The starting design is a 72-residue minibinder modelled against an S24/S26 family peptidase from a Bacteroidales bacterium, with two of its strands flanking the target's N-terminal strand.

Target sequence, possibly a single domain of the protein: MKTGRIVLPNAVMLGQVSEFLREGHSVVIMTKGQSMSPFIRGERDSVELVRQQQVEVGDIVLAQLTPGHYVLHRVNAISGDSLRLKGDGNLDGTELCSIQDVCGTAIAIIRPGDKRIDCLAPRWKRRFRRWTAAPRIVRRIFLGFYRRLKFL

Starting binder: QILDNRNFFLDEYRDKDDGERRWALHYYPDGRWSRAPATPNDDGSFTARLDDGRERRIRVPEDPERVDNDNQ

Predicted starting complex, target first:
Amino acid sequence: MKTGRIVLPNAVMLGQVSEFLREGHSVVIMTKGQSMSPFIRGERDSVELVRQQQVEVGDIVLAQLTPGHYVLHRVNAISGDSLRLKGDGNLDGTELCSIQDVCGTAIAIIRPGDKRIDCLAPRWKRRFRRWTAAPRIVRRIFLGFYRRLKFL
Amino acid sequence: QILDNRNFFLDEYRDKDDGERRWALHYYPDGRWSRAPATPNDDGSFTARLDDGRERRIRVPEDPERVDNDNQ
Repeated sequence: MKTGRIVLPNAVMLGQVSEFLREGHSVVIMTKGQSMSPFIRGERDSVELVRQQQVEVGDIVLAQLTPGHYVLHRVNAISGDSLRLKGDGNLDGTELCSIQDVCGTAIAIIRPGDKRIDCLAPRWKRRFRRWTAAPRIVRRIFLGFYRRLKFL
Repeated sequence: QILDNRNFFLDEYRDKDDGERRWALHYYPDGRWSRAPATPNDDGSFTARLDDGRERRIRVPEDPERVDNDNQ
């Protein structure tokens, strides 16, 4: 009597998430990784995603950069149908994609204790815009400080 | 950053009521872990029947990592 488990890769899961969003449903799912520090801590915070028709600078998006390769990053710049994405915790790295590559946008960050950060609230949109516009040196200093305090 | 897939898997189990081997998909429809019956298809994919009555086809990579439970 044999039983088994097939571990499904992240790309398969994210393909299903993308289809669910396309059908007009929201998805709330735990995050993984640290590239959206300081606003999202992987393995602690979840995001609530929806499909939106319009994408703005400062939005957090789930995008498929190449087949099976997804990121959850912030829109840093928009030029026509082209997007430049950047993780909040990245000093230099960016990604390029088109608006058609966006699977969904985050409308909330959900932290332990059901604490909900409304990404659409004006105060949070303002904070996101400030971070998006922050000079590299400001990011470097703040992220260095944030990472040190996180481990104390 | 990306999304956590630790609880996204197909699980083969033996049904306690009738002893038959069945499959289930573990997934996240609304930020909660859910478990849905899954049926293997001829092409190696699975069809899962979700709690809302919709069906999803789950493609399995050609060479999946399979974790066997004990067998003799």

Binder Leu10 and Glu12 form backbone hydrogen bonds with target Ile6 and Gly4, while binder Glu65 and Val67 pair with target Val7 and Arg5. Binder Phe8, Leu50, Arg54 and Arg56 meet the neighbouring target helix, and the binder's N-terminal loop runs along target Met30 to Lys32. All structures and outcomes here are computed predictions, and none has been tested experimentally. Each variant is made from the current lead, initially this design.

The first variant is p.Phe8Leu + p.Pro61His. Phe8, in the binder's first strand, rests against target Leu8, Val12, Met13 and Gln16, and loop residue Pro61 lies on target Pro9. The variant ranks lower and is set aside. It cannot be placed reliably on the target, so its contacts are unknown; disturbed nonpolar packing is plausible, but neither mutation can be singled out.

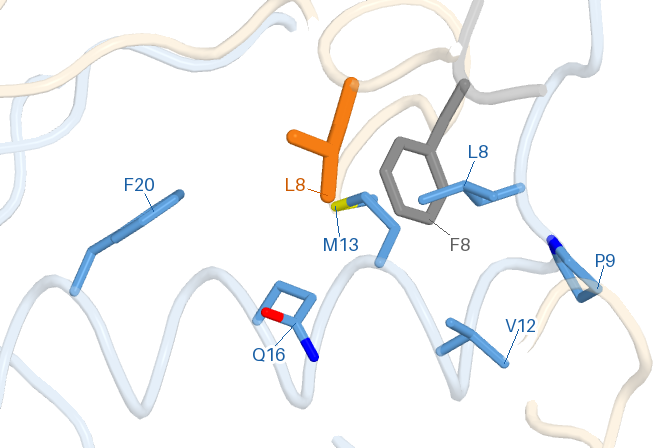
Close-up of p.Phe8Leu, with the old side chain gray, the new one orange, and target Leu8, Pro9, Val12, Met13, Gln16 and Phe20 blue. Only one of the repeated predictions is pictured each time, with dashes for its possible hydrogen bonds; the text counts only contacts that most of the models share.

In p.Phe9Trp + p.Glu12His, both mutations fall in the first strand, where Phe9 lies against target Arg5 and Glu12 pairs with target Gly4. This combination underperforms in silico and is dropped. No dependable binding geometry emerges, leaving open whether the larger ring or the lost acid is responsible.

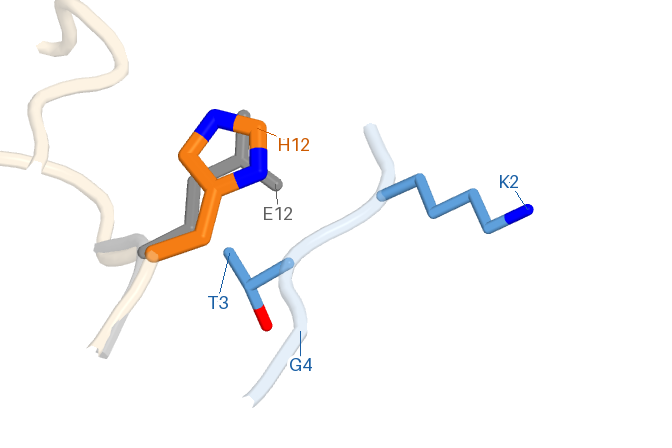
The p.Glu12His site near target Lys2, Thr3 and Gly4, with the variant laid onto the earlier design's pose.

The variant p.Phe9Asp + p.Arg54His replaces the same ring on target Arg5, along with a sixth-strand arginine that forms a salt bridge to target Glu23 and a hydrogen bond to His25. It is expected to be a weaker binder, and the lead stands. Its placement is uncertain, but any attraction between Asp9 and target Arg5 apparently fails to repay what is removed.

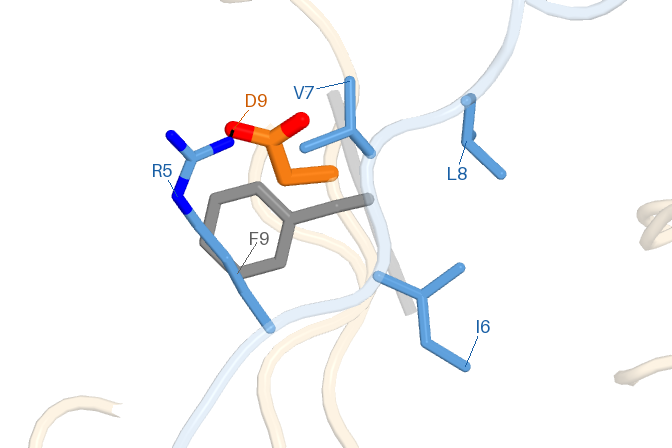
The p.Phe9Asp mutation beside target Arg5, Ile6, Val7 and Leu8.

Near the binder's C terminus, p.Glu65Tyr + p.Asn69Gln alters a seventh-strand residue paired with target Val7 and a loop residue hydrogen-bonded to target Thr3. It ranks about level with the current lead and is not adopted. Tyr65 only grazes target Arg5, and Gln69 target Asn10. New packing of binder Val60 on target Ile6 may offset the lost bonds.

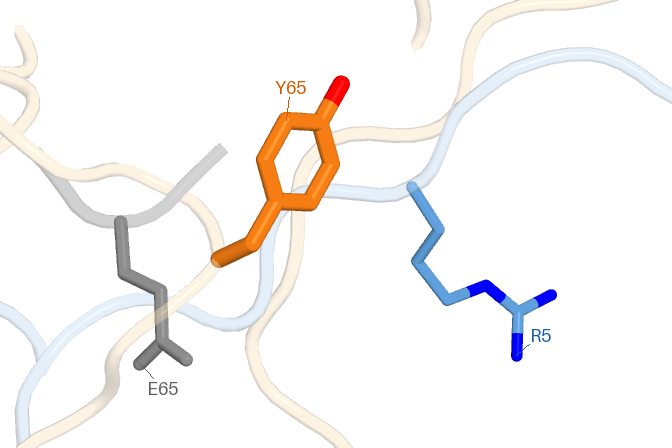
The p.Glu65Tyr mutation with target Arg5.

The pair p.Gln1Lys + p.Glu65Trp touches both ends of the binder. Gln1 hydrogen-bonds with target Thr31, Gly33, Ser35, Met36, Leu72 and His73, while Glu65 pairs with target Val7. The variant is inferior by the score and is discarded. Without a trustworthy model of the complex, contacts cannot explain why.

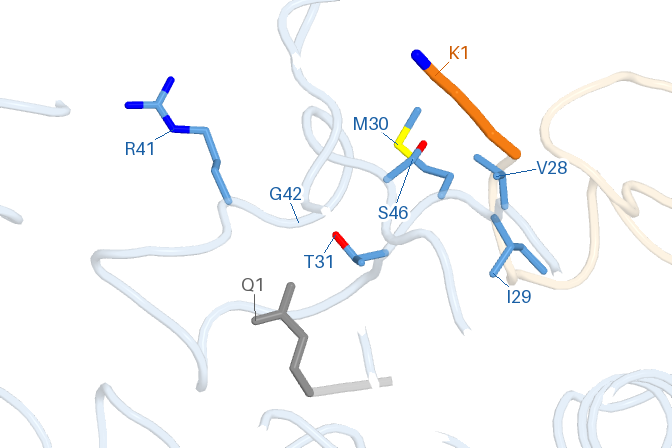
The p.Gln1Lys site near target Met30, Thr31 and Arg41, with the variant laid onto the earlier design's pose.

Three prolines change in p.Pro29Met + p.Pro40Arg + p.Pro64Ser. Pro29, in the second strand, skims target Ser26; Pro40, in the fourth, has no persistent contact; and loop residue Pro64 sits on target Ile6. The variant outperforms the starting design in silico and becomes the current lead. Met29 packs against target Phe20 and His25, Arg40 stays unengaged, and Ser64 brushes target Ile6 to Pro9. Binder Asn7 and Glu12 gain bonds to the backbone of target Val28 and Thr3, although Gln1 loses those to Thr31 and Gly33. A flexible nonpolar side chain covering Phe20 is a plausible benefit, as is removing prolines from strands, but the effects are not separated.

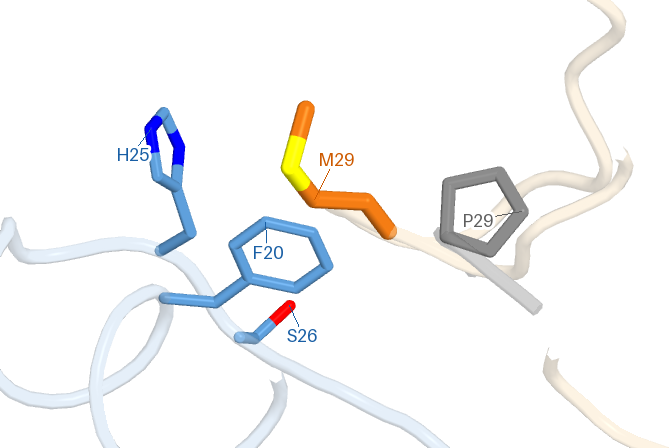
The p.Pro29Met mutation with target Phe20, His25 and Ser26.

Next, p.Asn7Phe + p.Arg66Tyr replaces the loop asparagine bonded to target Val28 and a seventh-strand arginine in light contact with target Thr3 to Ile6. The pair is expected to help, and both mutations are kept. Phe7 lies against target Ile29, and Tyr66 against target Gly4 and Arg5. Aromatic packing may be worth more than the lost hydrogen bond, and removing a positive charge near Arg5 could also contribute.

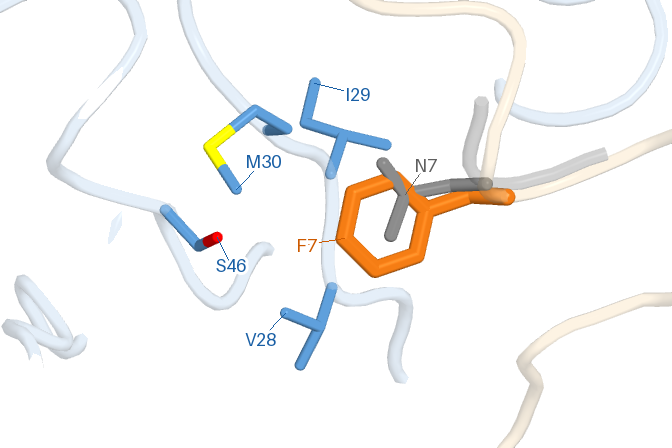
The p.Asn7Phe mutation among target Val28, Ile29, Met30 and Ser46.

In p.Asp52Leu + p.Glu65Asp, the original loop aspartate hydrogen-bonds to target His25 despite lying near the like charge of Glu23, and Glu65 pairs with target Val7. The variant ranks lower than the current lead. Leu52 finds no lasting partner, Asp65 keeps the backbone bond, and binder Asp11 loses its salt bridge to target Arg5. These polar losses may outweigh any relief of repulsion, though shortening residue 65 could also matter.

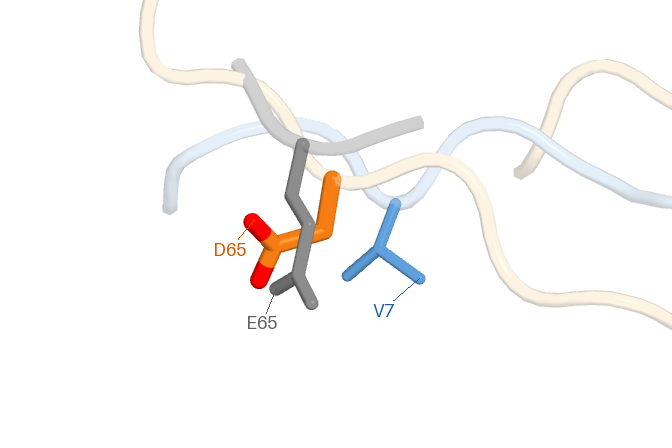
The p.Glu65Asp mutation beside target Val7.

The variant p.Phe9Ala + p.Asp30Glu changes the ring on target Arg5 and a loop aspartate that hydrogen-bonds to target His25 and the backbone of Ser26. It is expected to hurt and is not kept. Ala9 still touches Arg5, but Glu30 retains only a glancing contact with Ser26. The extra methylene may spoil a closely spaced polar network, with the missing ring a possible further cost.

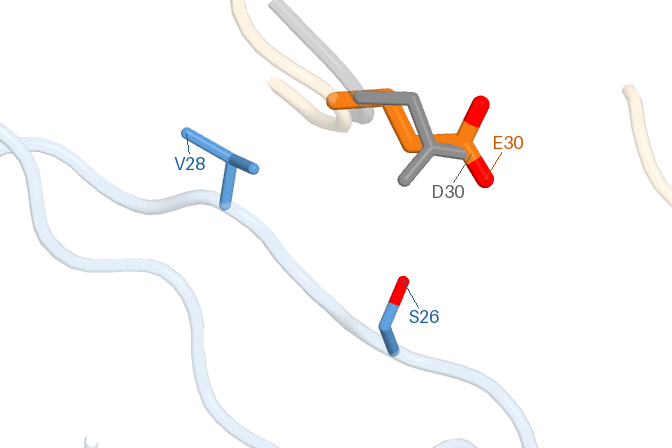
The p.Asp30Glu site near target Ser26 and Val28, with the old binder laid onto the new pose.

Three strands are altered by p.Asp11Phe + p.Phe46Tyr + p.Ile58Met. Asp11 contacts target Lys2 and pairs its charge with Arg5, Phe46 rests on target Ile6, and Ile58 lightly touches target Leu8 and Gln16. The variant underperforms by a wide margin in silico and is dropped. Its binding mode is unresolved. Removing an acid between two basic target residues is a reasonable suspect, but the other mutations could disturb packing too.

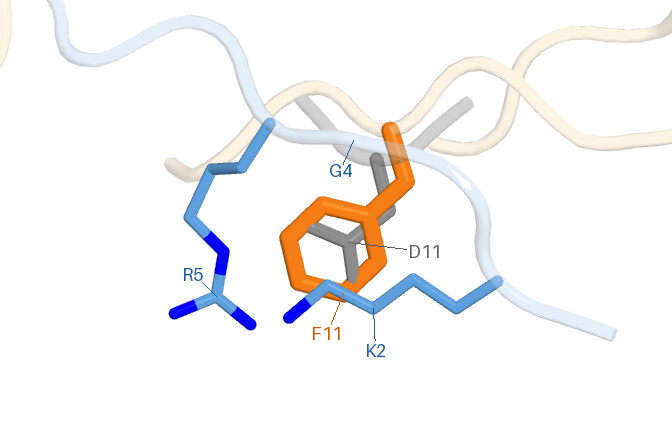
The p.Asp11Phe site near target Lys2, Gly4 and Arg5, with the variant laid onto the earlier design's pose.

With p.Gln1Phe + p.Phe9Asn + p.Asp11Glu, the mutations fall on Gln1, now only brushing target Lys32 and Gly33, and on two partners of target Arg5. The result is inferior by the score, so the lead is unchanged. Neither Phe1 nor Asn9 holds a contact, Glu11 moves its salt bridge to target Lys2, and binder Phe7 leaves target Ile29. Reduced engagement of Arg5 may account for part of the decline.

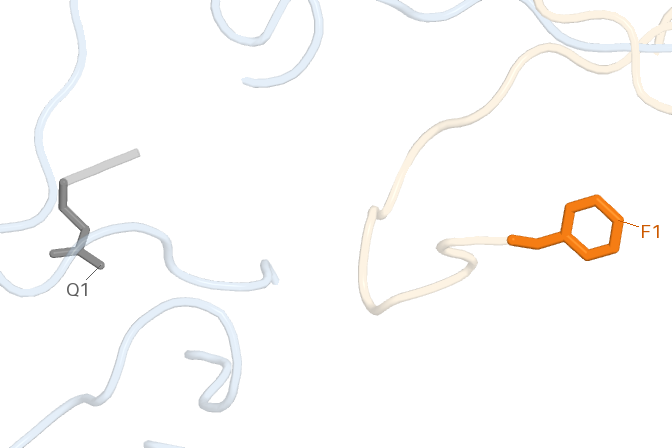
The p.Gln1Phe site, with the old binder laid onto the new pose and no target residue close enough to draw.

The variant p.Met29Ser + p.Arg54His + p.Pro61His changes residues at both ends of the target helix. Met29 covers target Phe20 and His25, Arg54 bridges to target Glu23, and Pro61 meets target Pro9 and Val12. It ranks far lower and is discarded. No reliable complex is predicted, though losing nonpolar packing and a salt bridge together is a likely cause. Both histidines also appeared in earlier lower-ranking variants, never alone.

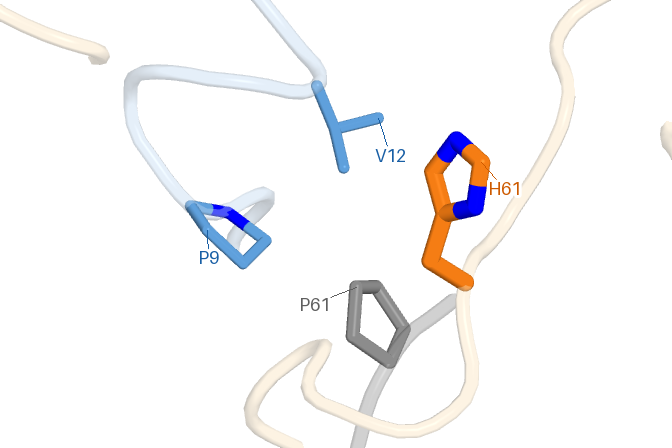
The p.Pro61His mutation with target Pro9 and Val12.

In p.Phe8Leu + p.Met29Leu, leucine replaces both the ring on target Leu8, Met13 and Gln16 and the methionine on target Phe20 and His25. Predicted binding is essentially unchanged, and the current lead stays. Each leucine keeps its predecessor's partners, suggesting that both sites accept another sizeable nonpolar residue. That shifts suspicion for the first variant toward p.Pro61His, although the surrounding sequence now differs.

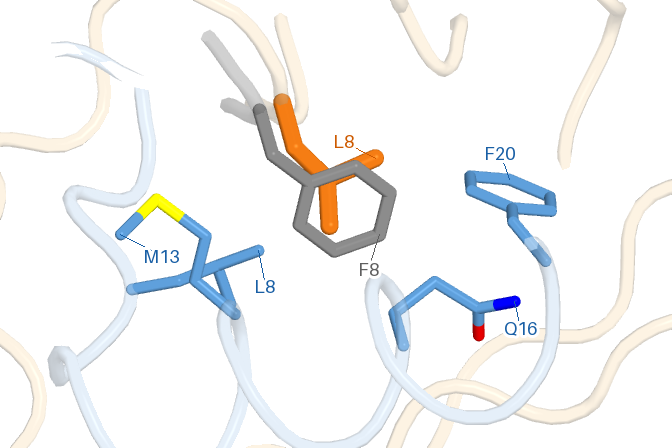
The p.Phe8Leu mutation among target Leu8, Met13, Gln16 and Phe20.

Two arginines are exchanged in p.Arg6Tyr + p.Arg14Trp: loop residue Arg6 grazes target Met30, and first-strand Arg14 pairs with the backbone of target Met1. The variant is neither superior nor inferior by the score and is not carried forward. Tyr6 has no stable contact, while Trp14 preserves the backbone bond, so these side chains probably contribute little.

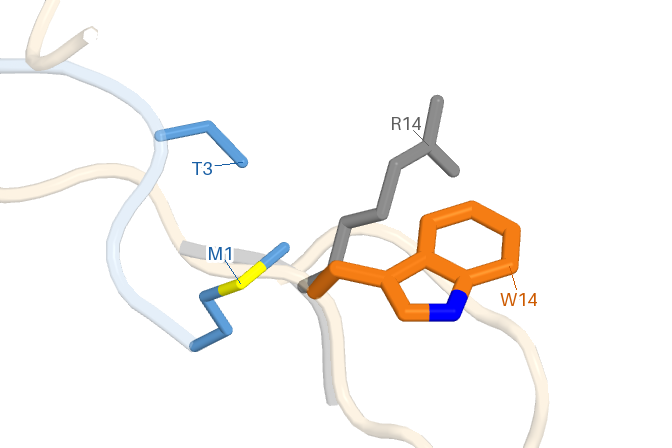
The p.Arg14Trp mutation beside target Met1 and Thr3.

The next variant is p.Leu3Ile + p.Glu12Tyr. Leu3, in the N-terminal loop, packs against target Leu14 and Ile29 and bonds through its backbone to Asn10; Glu12 hydrogen-bonds to target Thr3 and Gly4. A weaker binder is expected, and the lead stands. Ile3 merely brushes target Met30. Tyr12 keeps the Gly4 bond but trades those to Thr3 for packing, and binder Asp11 loses its bridge to target Arg5. Branching near the backbone may fit position 3 poorly, and tyrosine may unsettle the strand pairing.

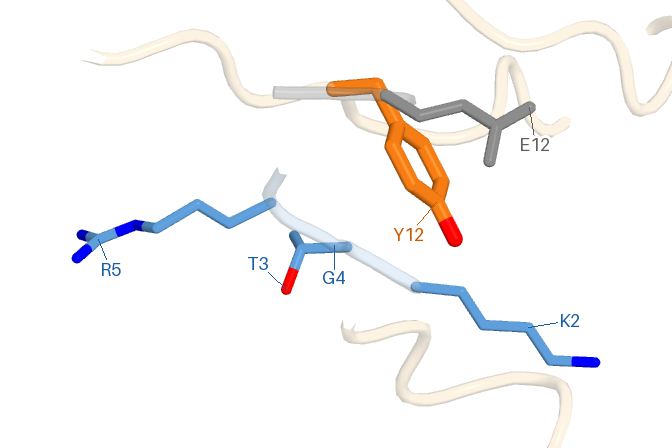
The p.Glu12Tyr mutation along target Lys2, Thr3, Gly4 and Arg5.

Both charges are preserved in p.Arg59Lys + p.Glu65Asp, where loop residue Arg59 skims target Leu8 and Val12 and Glu65 pairs with target Val7. The variant underperforms in silico and is set aside. The new residues make the same contacts, which therefore do not explain the result. Aspartate at 65 has now accompanied two declines, possibly because it favors strands less than glutamate does.

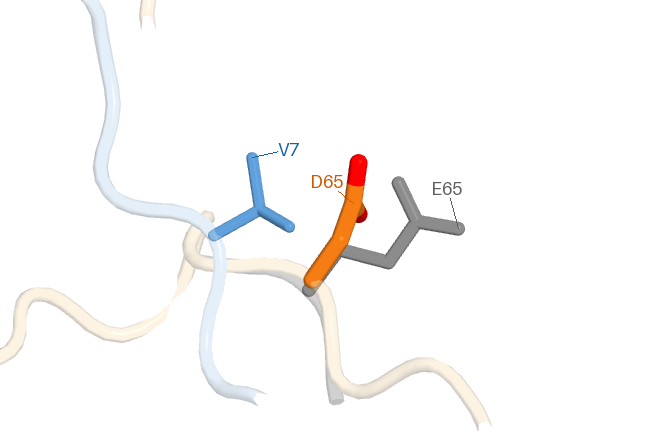
The p.Glu65Asp site with target Val7.

The pair p.Gln1Asp + p.Leu3Phe returns to the N-terminal loop, with Gln1 loosely beside target Lys32 and Gly33, and Leu3 on target Leu14 and Ile29. It ranks higher and becomes the current lead. Asp1 hydrogen-bonds to target Ser35 and the backbone of Leu72. Phe3 retains leucine's contacts and adds packing on target Asn10. Better filling of this largely nonpolar site, a tethered terminus, or both could be responsible.

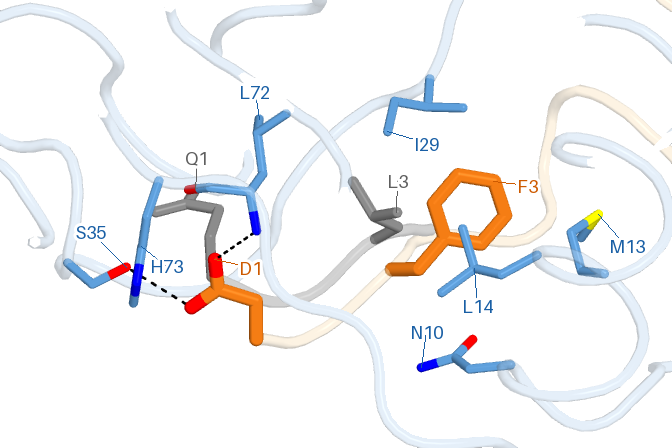
The p.Leu3Phe and p.Gln1Asp mutations with target Asn10, Leu14, Ile29, Ser35 and Leu72.

In p.Phe8Tyr + p.Phe9Tyr + p.Asn69Asp, the outgoing Phe8 contacts target Leu8, Met13, Gln16 and Phe20, Phe9 lies on target Arg5, and Asn69 bonds to the backbone of target Lys2 and Thr3. The variant is expected to be a much stronger binder and takes the lead. Tyr8 keeps its packing, except on Phe20, and adds a hydrogen bond to Gln16; Tyr9 stays on Arg5. Asp69 keeps the Thr3 backbone bond and forms a salt bridge with Lys2. Adding polar partners while preserving most packing probably explains the gain, though no single mutation can be credited.

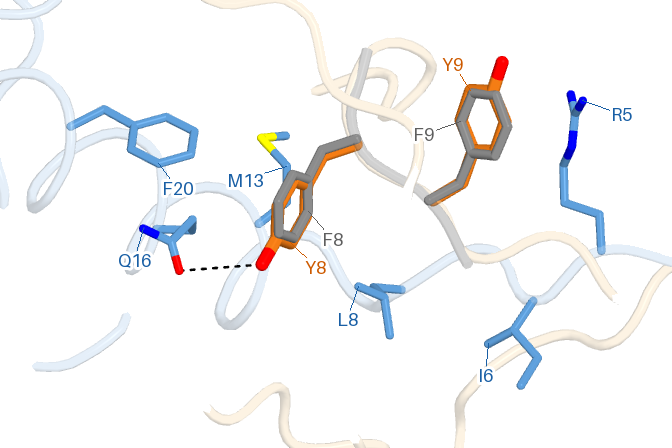
The p.Phe8Tyr and p.Phe9Tyr mutations with target Arg5, Ile6, Leu8, Met13, Gln16 and Phe20.

This lead is the best design overall, ranking far higher than the start, with a confidently predicted interface. It carries p.Gln1Asp + p.Leu3Phe + p.Asn7Phe + p.Phe8Tyr + p.Phe9Tyr + p.Pro29Met + p.Pro40Arg + p.Pro64Ser + p.Arg66Tyr + p.Asn69Asp.

Final binder: DIFDNRFYYLDEYRDKDDGERRWALHYYMDGRWSRAPATRNDDGSFTARLDDGRERRIRVPEDSEYVDDDNQ

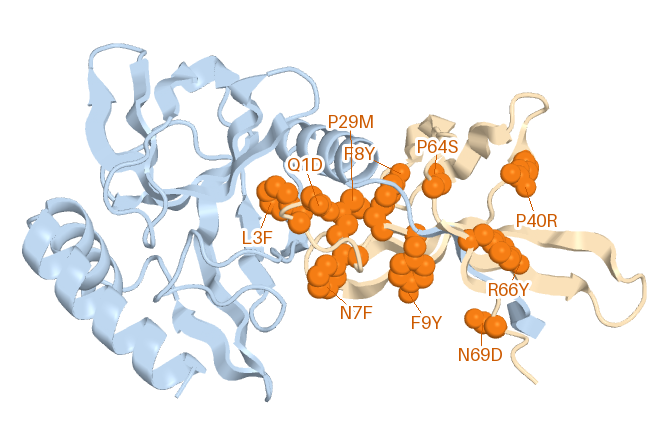
The whole final complex, with the target pale blue, the binder pale orange, and side chains that differ from the start as orange spheres.

The predictions favor a binder that pairs with both edges of the target's N-terminal strand, through the backbones of binder positions 10, 12 and 14 on one side and 65, 67 and 69 on the other. Target Arg5 and Lys2 are matched by aspartates at binder 11 and 69, with aromatic rings at 9 and 66 lying against Arg5 and glutamate at 12 bonding to target Thr3.

Elsewhere they favor substantial nonpolar side chains bordered by polar ones. In the final model, binder Phe3 nestles among target Leu14, Ile29, Leu62 and Tyr70 to Leu72, and binder Phe7 covers target Val28 and Ile29. Binder position 8 appears to tolerate leucine, while tyrosine can also bond to target Gln16. Methionine or leucine at 29 covers target Phe20. Nearby, binder Asp30 and Asp52 hold target His25, and binder Arg54 and Arg56 pair with target Glu23. Binder positions 1, 40 and 64 have no steady contact in the final model, so their value is less clear.

The predictions disfavor variants with small residues at binder position 9, isoleucine at 3, serine at 29, histidine at 54 or 61, or replacements for the acids at 11, 12 and 52. Even swapping aspartate and glutamate at 11, 30 or 65 accompanies lower rankings, suggesting that side-chain length matters as well as charge. Every mutation was tried alongside others, so each of these preferences remains an inference.